# Exploring a nanobody's interface with a RelE/ParE toxin

Our starting design is a nanobody set against a type II toxin-antitoxin RelE/ParE family toxin from the Parcubacteria group, possibly a single domain of it. Every structure and binding outcome here comes from a model, not an experiment.

Target: MIHYSIHFTKRSEDDAVRLDSSILKRISVAIETKLSVDPVRFGKPLGYSLRYVRTLRIGDWRVLYQISRTTVIILTIRHRREGYGDLS

Starting nanobody: QVKLEESGGGSVQTGGSLRLTCAASGRASNILAMGWFRQAPGKEREFVSGINLDDGSTGYADSVKGRFTISRDNAKNTVDLQMNSLKPEDTAIYYCAARFLYGVSRDPGEYNYWGQGTQVTVSS

Computed backbone of the complex, before any changes:
């Protein structure tokens, strides 16, 4: 069983800093229990124009990431689509 | 936005003790774990000890187990490293580090914020 190191980009660090603490904790637990263990199984490819980018869903939030050997690189953390986010 | 400040470094003789303190300020409420790393001249930065700020669980490098103790102080927003029975090979710059993720990590790449470091020198 491989353990994946989790690295944040400056963009995803900025995203994390802006999150409410309770939301960040939920996302952090999900990253640690899912992406550090099996980032292929727990996330989905984002698709066409963002090759090698995967997404993990946590409630209304999405963690976008890439896998590089045994490292998971967290690219950004965002709320689901725009209109849904601030109205929902 | 998170600032980490180390203090307590200095020079001691073999067998001596030092206590390092790391104070977190700024948007520190998003920090879930903190740790200490050290770097001796010509060597890579290595893990020393870490603590999960949620449940208080700790981790130590094998080379410091039984000699070093990491602790947290909720009232002061600080993390301390008590270093006893110091040896010349403990000589290094000691860095405080903090991360968003739950759990102690031995990989410096998983830490999001770093202090400037404090020198610890152990003479024969």
């Amino acid at each position: 069983m491989i353990h994946y190191s989790i690295h944040f980009t400056k963009r995803s660090e900025d995203d994390a800093v802006r999150l409410d603490s309770s939301i960040l904790k939920r996302i952090s637990v999900a990253i640690e229990t899912k992406l550090s263990v099996d980032p292929v199984r727990f996330g989905k490819p984002l698709g066409y124009s963002l090759r090698y980018v995967r997404t993990l869903r946590i409630g209304d939030w999405r963690v976008l990431y890439q896998i590089s050997r045994t490292t998971v690189i967290i690219l950004t953390i965002r709320h689901r689509r725009e209109g849904y986010g601030d109205l929902s | 936005q998170v600032k980490l400040e180390e203090s307590g470094g200095g020079s001691v003789q073999t067998g001596g003790s030092l206590r390092l303190t790391c104070a977190a300020s700024g948007r520190a409420s998003n920090i879930l774990a903190m740790g200490w790393f050290r770097q001796a001249p010509g060597k890579e930065r290595e893990f020393v000890s870490g603590i999960n700020l949620d449940d208080g669980s700790t981790g130590y490098a094998d080379s410091v187990k039984g000699r070093f103790t990491i602790s947290r102080d909720n009232a002061k927003n600080t993390v301390d490293l008590q270093m006893n029975s110091l040896k010349p090979e403990d000589t290094a710059i000691y860095y405080c580090a903090a991360r968003f993720l739950y759990g102690v990590s031995r990989d410096p790449g998983e830490y999001n914020y770093w202090g400037q470091g404090t020198q610890v020198t152990v003479s024969s």

Numbering runs sequentially along each chain, without an antibody scheme. The nanobody's CDR3 stretches from the target's strand at S5 to F8 across helical residues between E13 and E32. CDR1 lies by the target's A16, V17 and L24, while CDR2 reaches its K25.

All mutations are in the nanobody, and we compare each variant with the baseline, the best design so far.

## L101F+G109Q

In CDR3, L101 nestles against the target's I6, F8, S28 and I31, while G109 grazes its I6 and H7. Changing both is predicted to be harmful, and the model cannot place the variant reliably. Either larger side chain might crowd the strand, but we cannot assign blame from this pair.

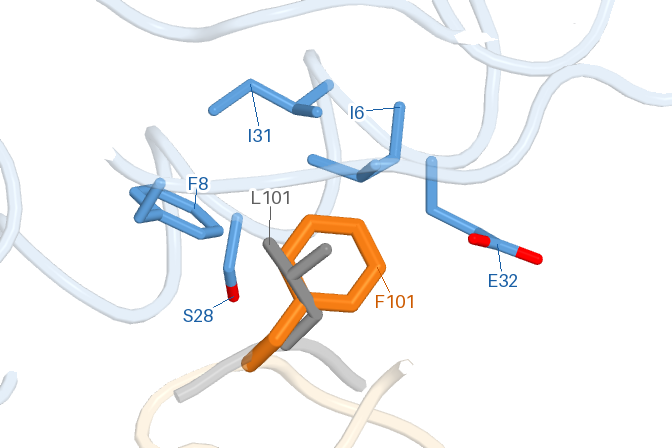
L101F beside target I6, F8, S28, I31 and E32, with the old side chain gray, the new one orange and the target's residues blue. In every panel, a dashed line is a polar contact in that particular model; the discussion ignores those that don't recur across predictions.

## S29T+R99E

CDR1's S29 only brushes the target's S21, whereas CDR3's R99 forms a salt bridge with its E32. This variant is less likely to bind, by the model, and has no dependable pose. Repulsion between glutamates is a plausible cause, although the threonine may contribute.

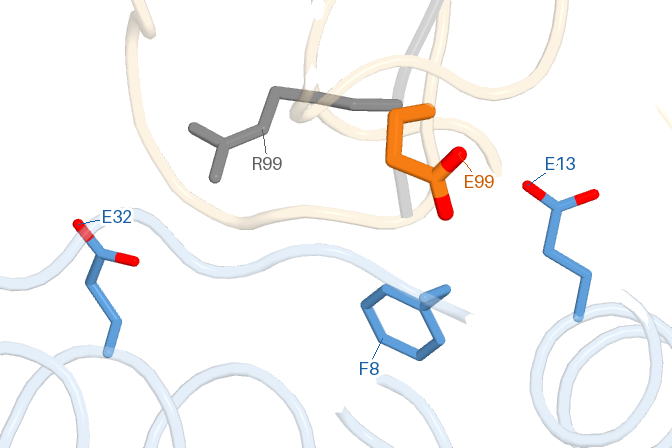
R99E, overlaid on the baseline's pose, with target F8, E13 and E32.

## N112L

N112 in CDR3 rests against the target's E13 and hydrogen-bonds to it. Leucine is computed to be unfavorable, leaving the pose uncertain. Its similarly sized side chain cannot donate a hydrogen bond, which probably makes it a poor neighbor for the carboxylate.

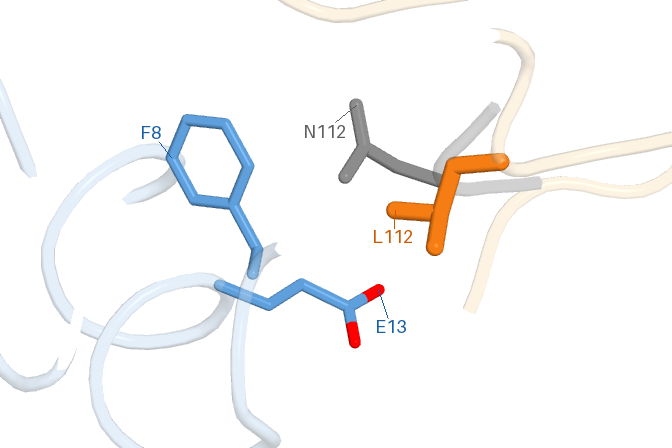
N112L with target F8 and E13.

## G109Q

Now we change only G109, which skims the target's I6 and H7. Glutamine is expected to reduce affinity, and no reliable pose emerges. The loop may need glycine's small size or backbone freedom. This mutation alone could account for the earlier result with L101F.

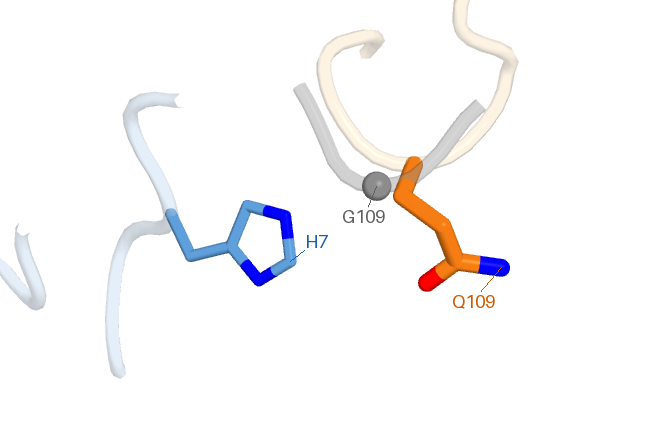
G109Q beside target H7.

## N30Q

CDR1's N30 hydrogen-bonds to the target's backbone at A16 and V17 and leans on its L24. Lengthening it is predicted to be neutral. Glutamine bonds to the target's backbone at V17 and L19 and keeps the L24 contact, though the nanobody's F100 loses touch with V17. Either amide seems able to find backbone partners, and the baseline stays.

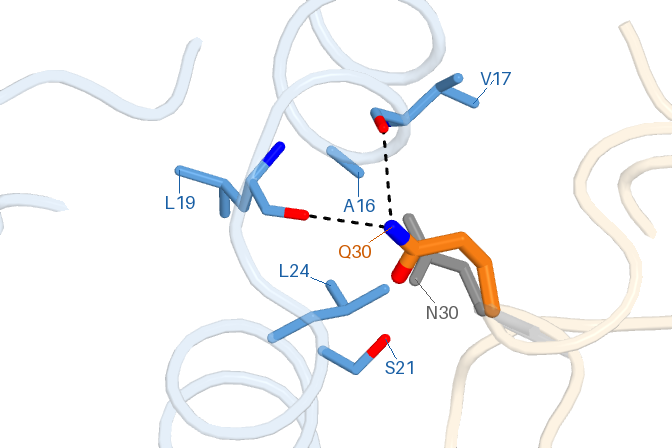
N30Q with target A16, V17, L19, S21 and L24.

## S29R

We return to S29, in glancing contact with the target's S21. Arginine is predicted to be harmless, but offers no gain and is not kept. It too only skims S21. This tolerance points toward R99E in the earlier pair, without clearing threonine.

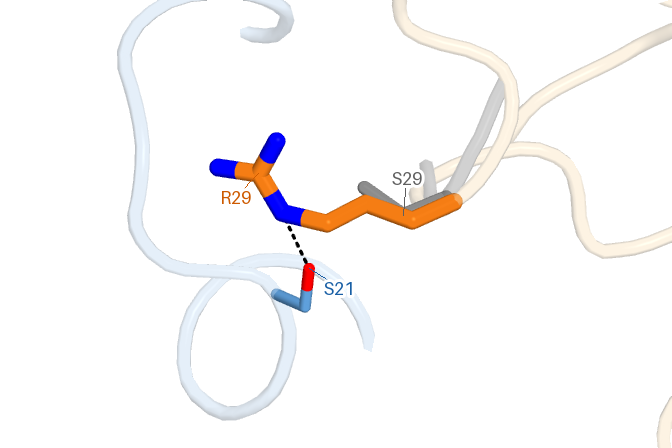
S29R beside target S21.

## M34A+Y102F

M34 in CDR1 makes no lasting target contact, and Y102 in CDR3 hydrogen-bonds through its backbone to the target's S28. Together, the mutations are expected to enhance affinity, and both enter the baseline.

A34 makes no lasting contact either. F102 keeps the backbone bond and lies against the target's K25, S28 and V29, while the nanobody's L101 and G103 engage the target's E32. The nanobody loses D54's salt bridge to K25 and F100's backbone bond to S28. A less polar ring may sit better on this helix, but alanine could also help by resettling the loops.

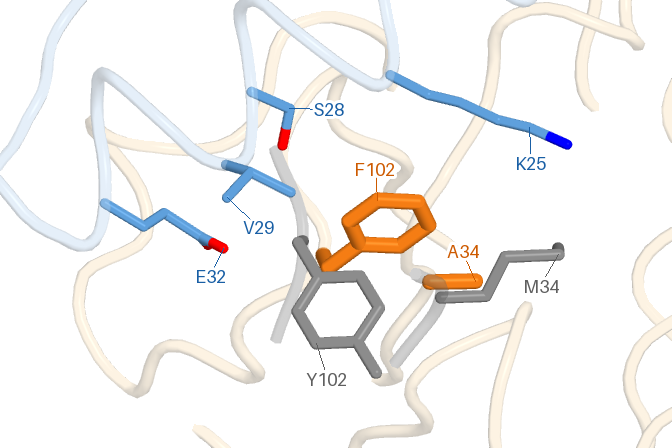
Y102F and M34A, shown with target K25, S28, V29 and E32.

## S105P

S105 sits in CDR3 without steady contact with the target. Proline is predicted to be beneficial, and we carry it forward. It adds no steady contact, so the interface offers no direct explanation. Its ring may hold the loop in a useful shape.

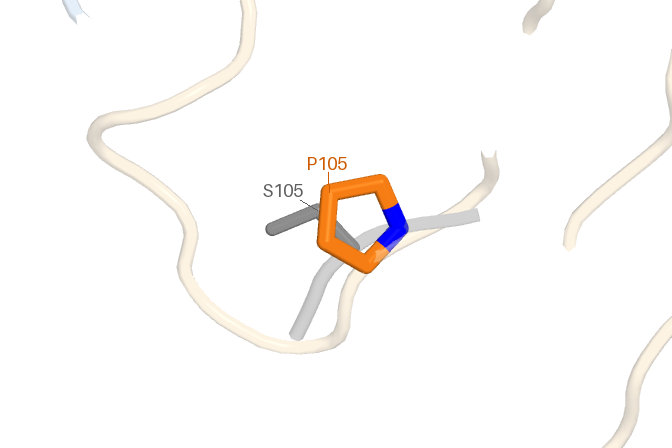
S105P, with no target residue close enough to draw.

## L101F

L101 now touches the target's E32 as well as I6, F8, S28 and I31. Phenylalanine on its own is predicted to be severely harmful, and the model loses confidence in the pose. This largely hydrophobic site between strand and helix apparently fits leucine but not a broad, rigid ring.

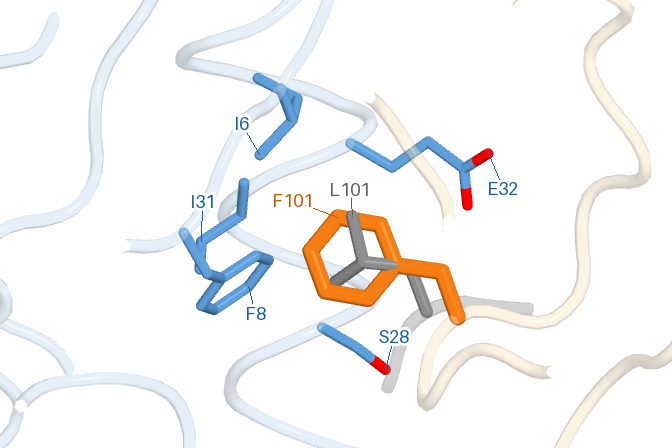
L101F among target I6, F8, S28, I31 and E32.

## F100R

Next door, F100 covers the target's F8, E13, A16 and V17. With arginine, the design is far less likely to bind, by the model, and cannot be placed reliably. Although E13 offers an opposite charge, the rest of this patch is nonpolar and probably needs hydrophobic cover.

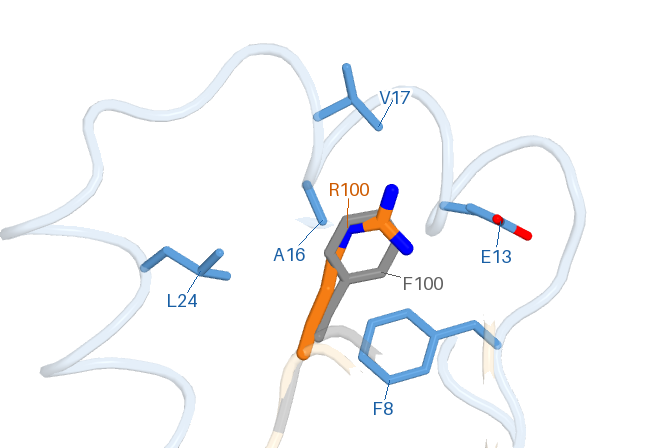
F100R with target F8, E13, A16, V17 and L24.

## I31L

The nanobody's own I31, in CDR1, has no persistent target contact. Leucine is computed to be favorable and joins the baseline. It has no persistent contact either, so the reason is unclear. Moving the side chain's branch point may help CDR1 settle.

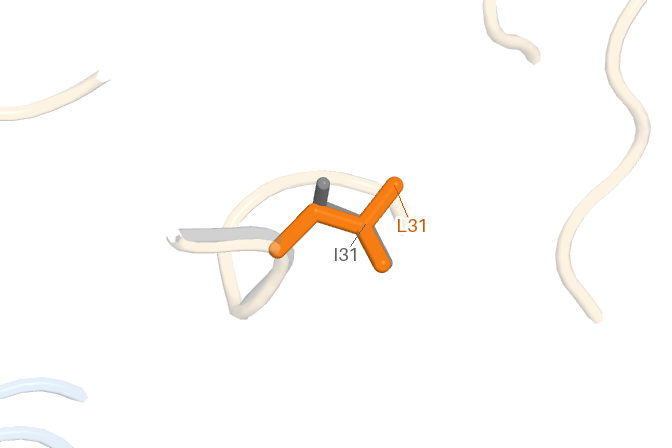
I31L, with no target residue near enough to show.

## L32N

CDR1's L32 rests on the target's L24 and K25. Asparagine is expected to leave affinity about the same, so we keep leucine. N32 only grazes the target's S28, but the nanobody gains contacts from N30 to S21, F100 to L24 and D107 to H7. These may offset the lost packing.

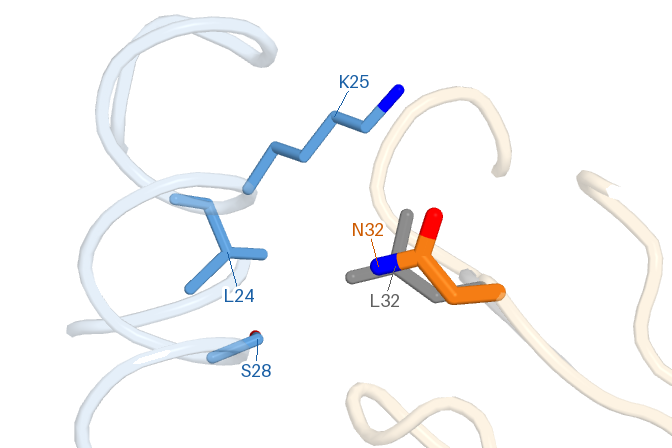
L32N with target L24, K25 and S28.

## L32D

Next, aspartate replaces that same leucine against the target's L24 and K25. The mutation is predicted to be strongly deleterious. D32 does form a salt bridge with K25, and the nanobody's N30, F102 and D107 gain contacts with the target's S21, E32 and H7, respectively. However, N30 loses its bonds to the target's backbone at A16, V17 and L19. Since asparagine is tolerated, the charge is the likely problem, perhaps pulling CDR1 out of position.

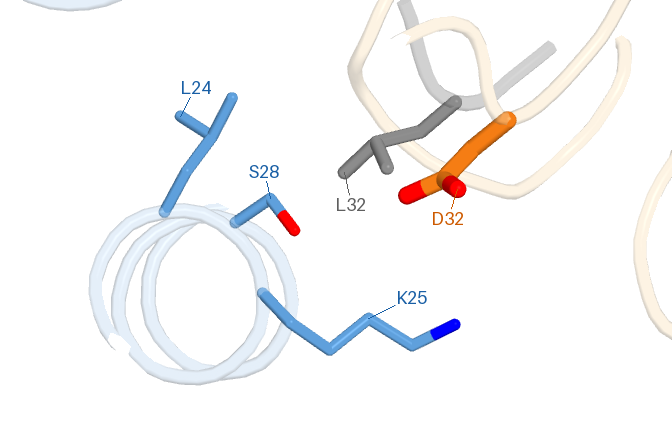
L32D with target L24, K25 and S28.

## R27F+N112D

CDR1's R27 lies against the target's V17 and hydrogen-bonds to its backbone. N112 touches the target's F8 and bonds to its E13. The pair is computed to be highly unfavorable, with no trustworthy pose. Aspartate, like leucine, lacks asparagine's hydrogen-bond donor, and it may also repel E13. Still, we cannot separate its effect from phenylalanine's.

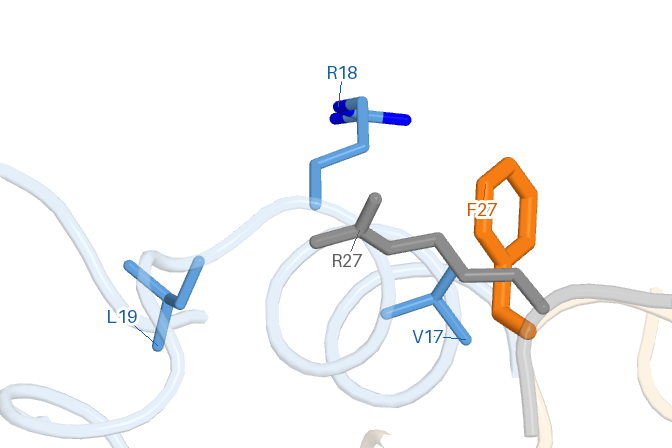
R27F, overlaid on the baseline's pose, with target V17, R18 and L19.

## R27D

Here we change only R27, with its contact and backbone bond to the target's V17. Reversing the charge is predicted to be neutral, and the baseline stands. D27 still touches V17 without the bond, which therefore seems dispensable. That shifts suspicion toward N112D, though an aromatic ring here remains untested alone.

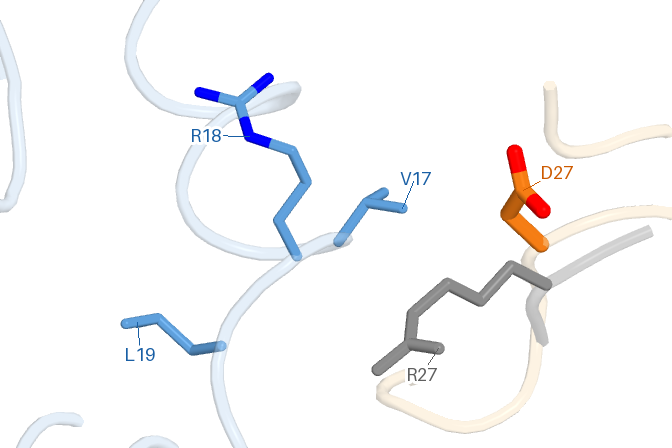
R27D with target V17, R18 and L19.

## D54N

In the current baseline, CDR2's D54 again forms a salt bridge with the target's K25. By the model, asparagine leaves the design about as likely to bind, and it is not adopted. N54 only brushes K25, while the nanobody's D107 gains a bond to target H7 and its L32 loses target L24. The salt bridge seems to contribute little.

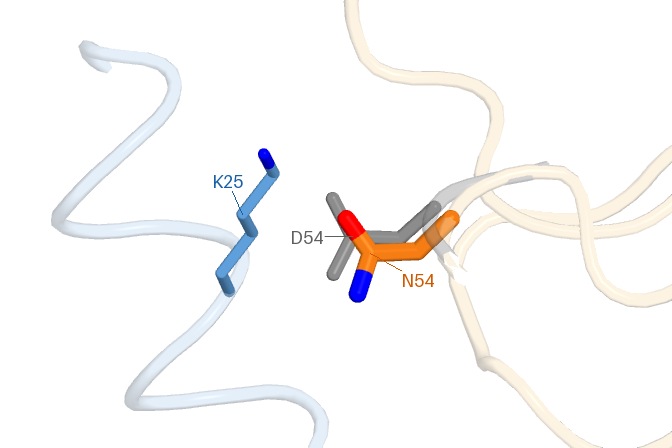
D54N beside target K25.

## The resulting design

The best design carries I31L+M34A+Y102F+S105P. It is far more likely to bind than the start, by the model, and its predicted interface is confident.

Final nanobody: QVKLEESGGGSVQTGGSLRLTCAASGRASNLLAAGWFRQAPGKEREFVSGINLDDGSTGYADSVKGRFTISRDNAKNTVDLQMNSLKPEDTAIYYCAARFLFGVPRDPGEYNYWGQGTQVTVSS

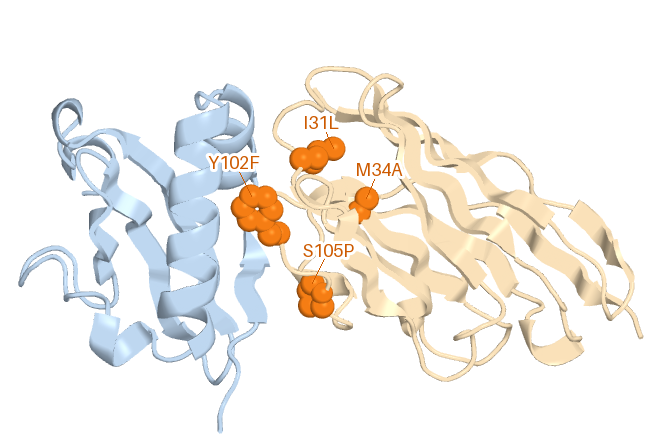
The final complex, with the target pale blue, the nanobody pale orange and side chains that differ from the start as orange spheres.

## What this target wants

The predictions favor a hydrophobic center in CDR3: phenylalanine at 100 over the target's F8, A16 and V17, and leucine at 101 between its strand and helix. Phenylalanine at 102 lies along the helix, though its predicted benefit is shared with M34A.

Around that center, they favor asparagine at 112 facing the target's E13 and an amide at 30 reaching its backbone. Arginine at 99 probably suits the target's E32. The nanobody's D107 and E110 hydrogen-bond to the target's strand, but their importance is untested.

Loop shape seems to matter too, with glycine favored at 109, proline at 105 and leucine at 31. The nanobody's positions 27, 29 and 54 allow some variation.

The predictions argue against arginine at 100, added bulk at 101 or 109, losing the amide at 112, and aspartate at 32, even though that aspartate gains a salt bridge.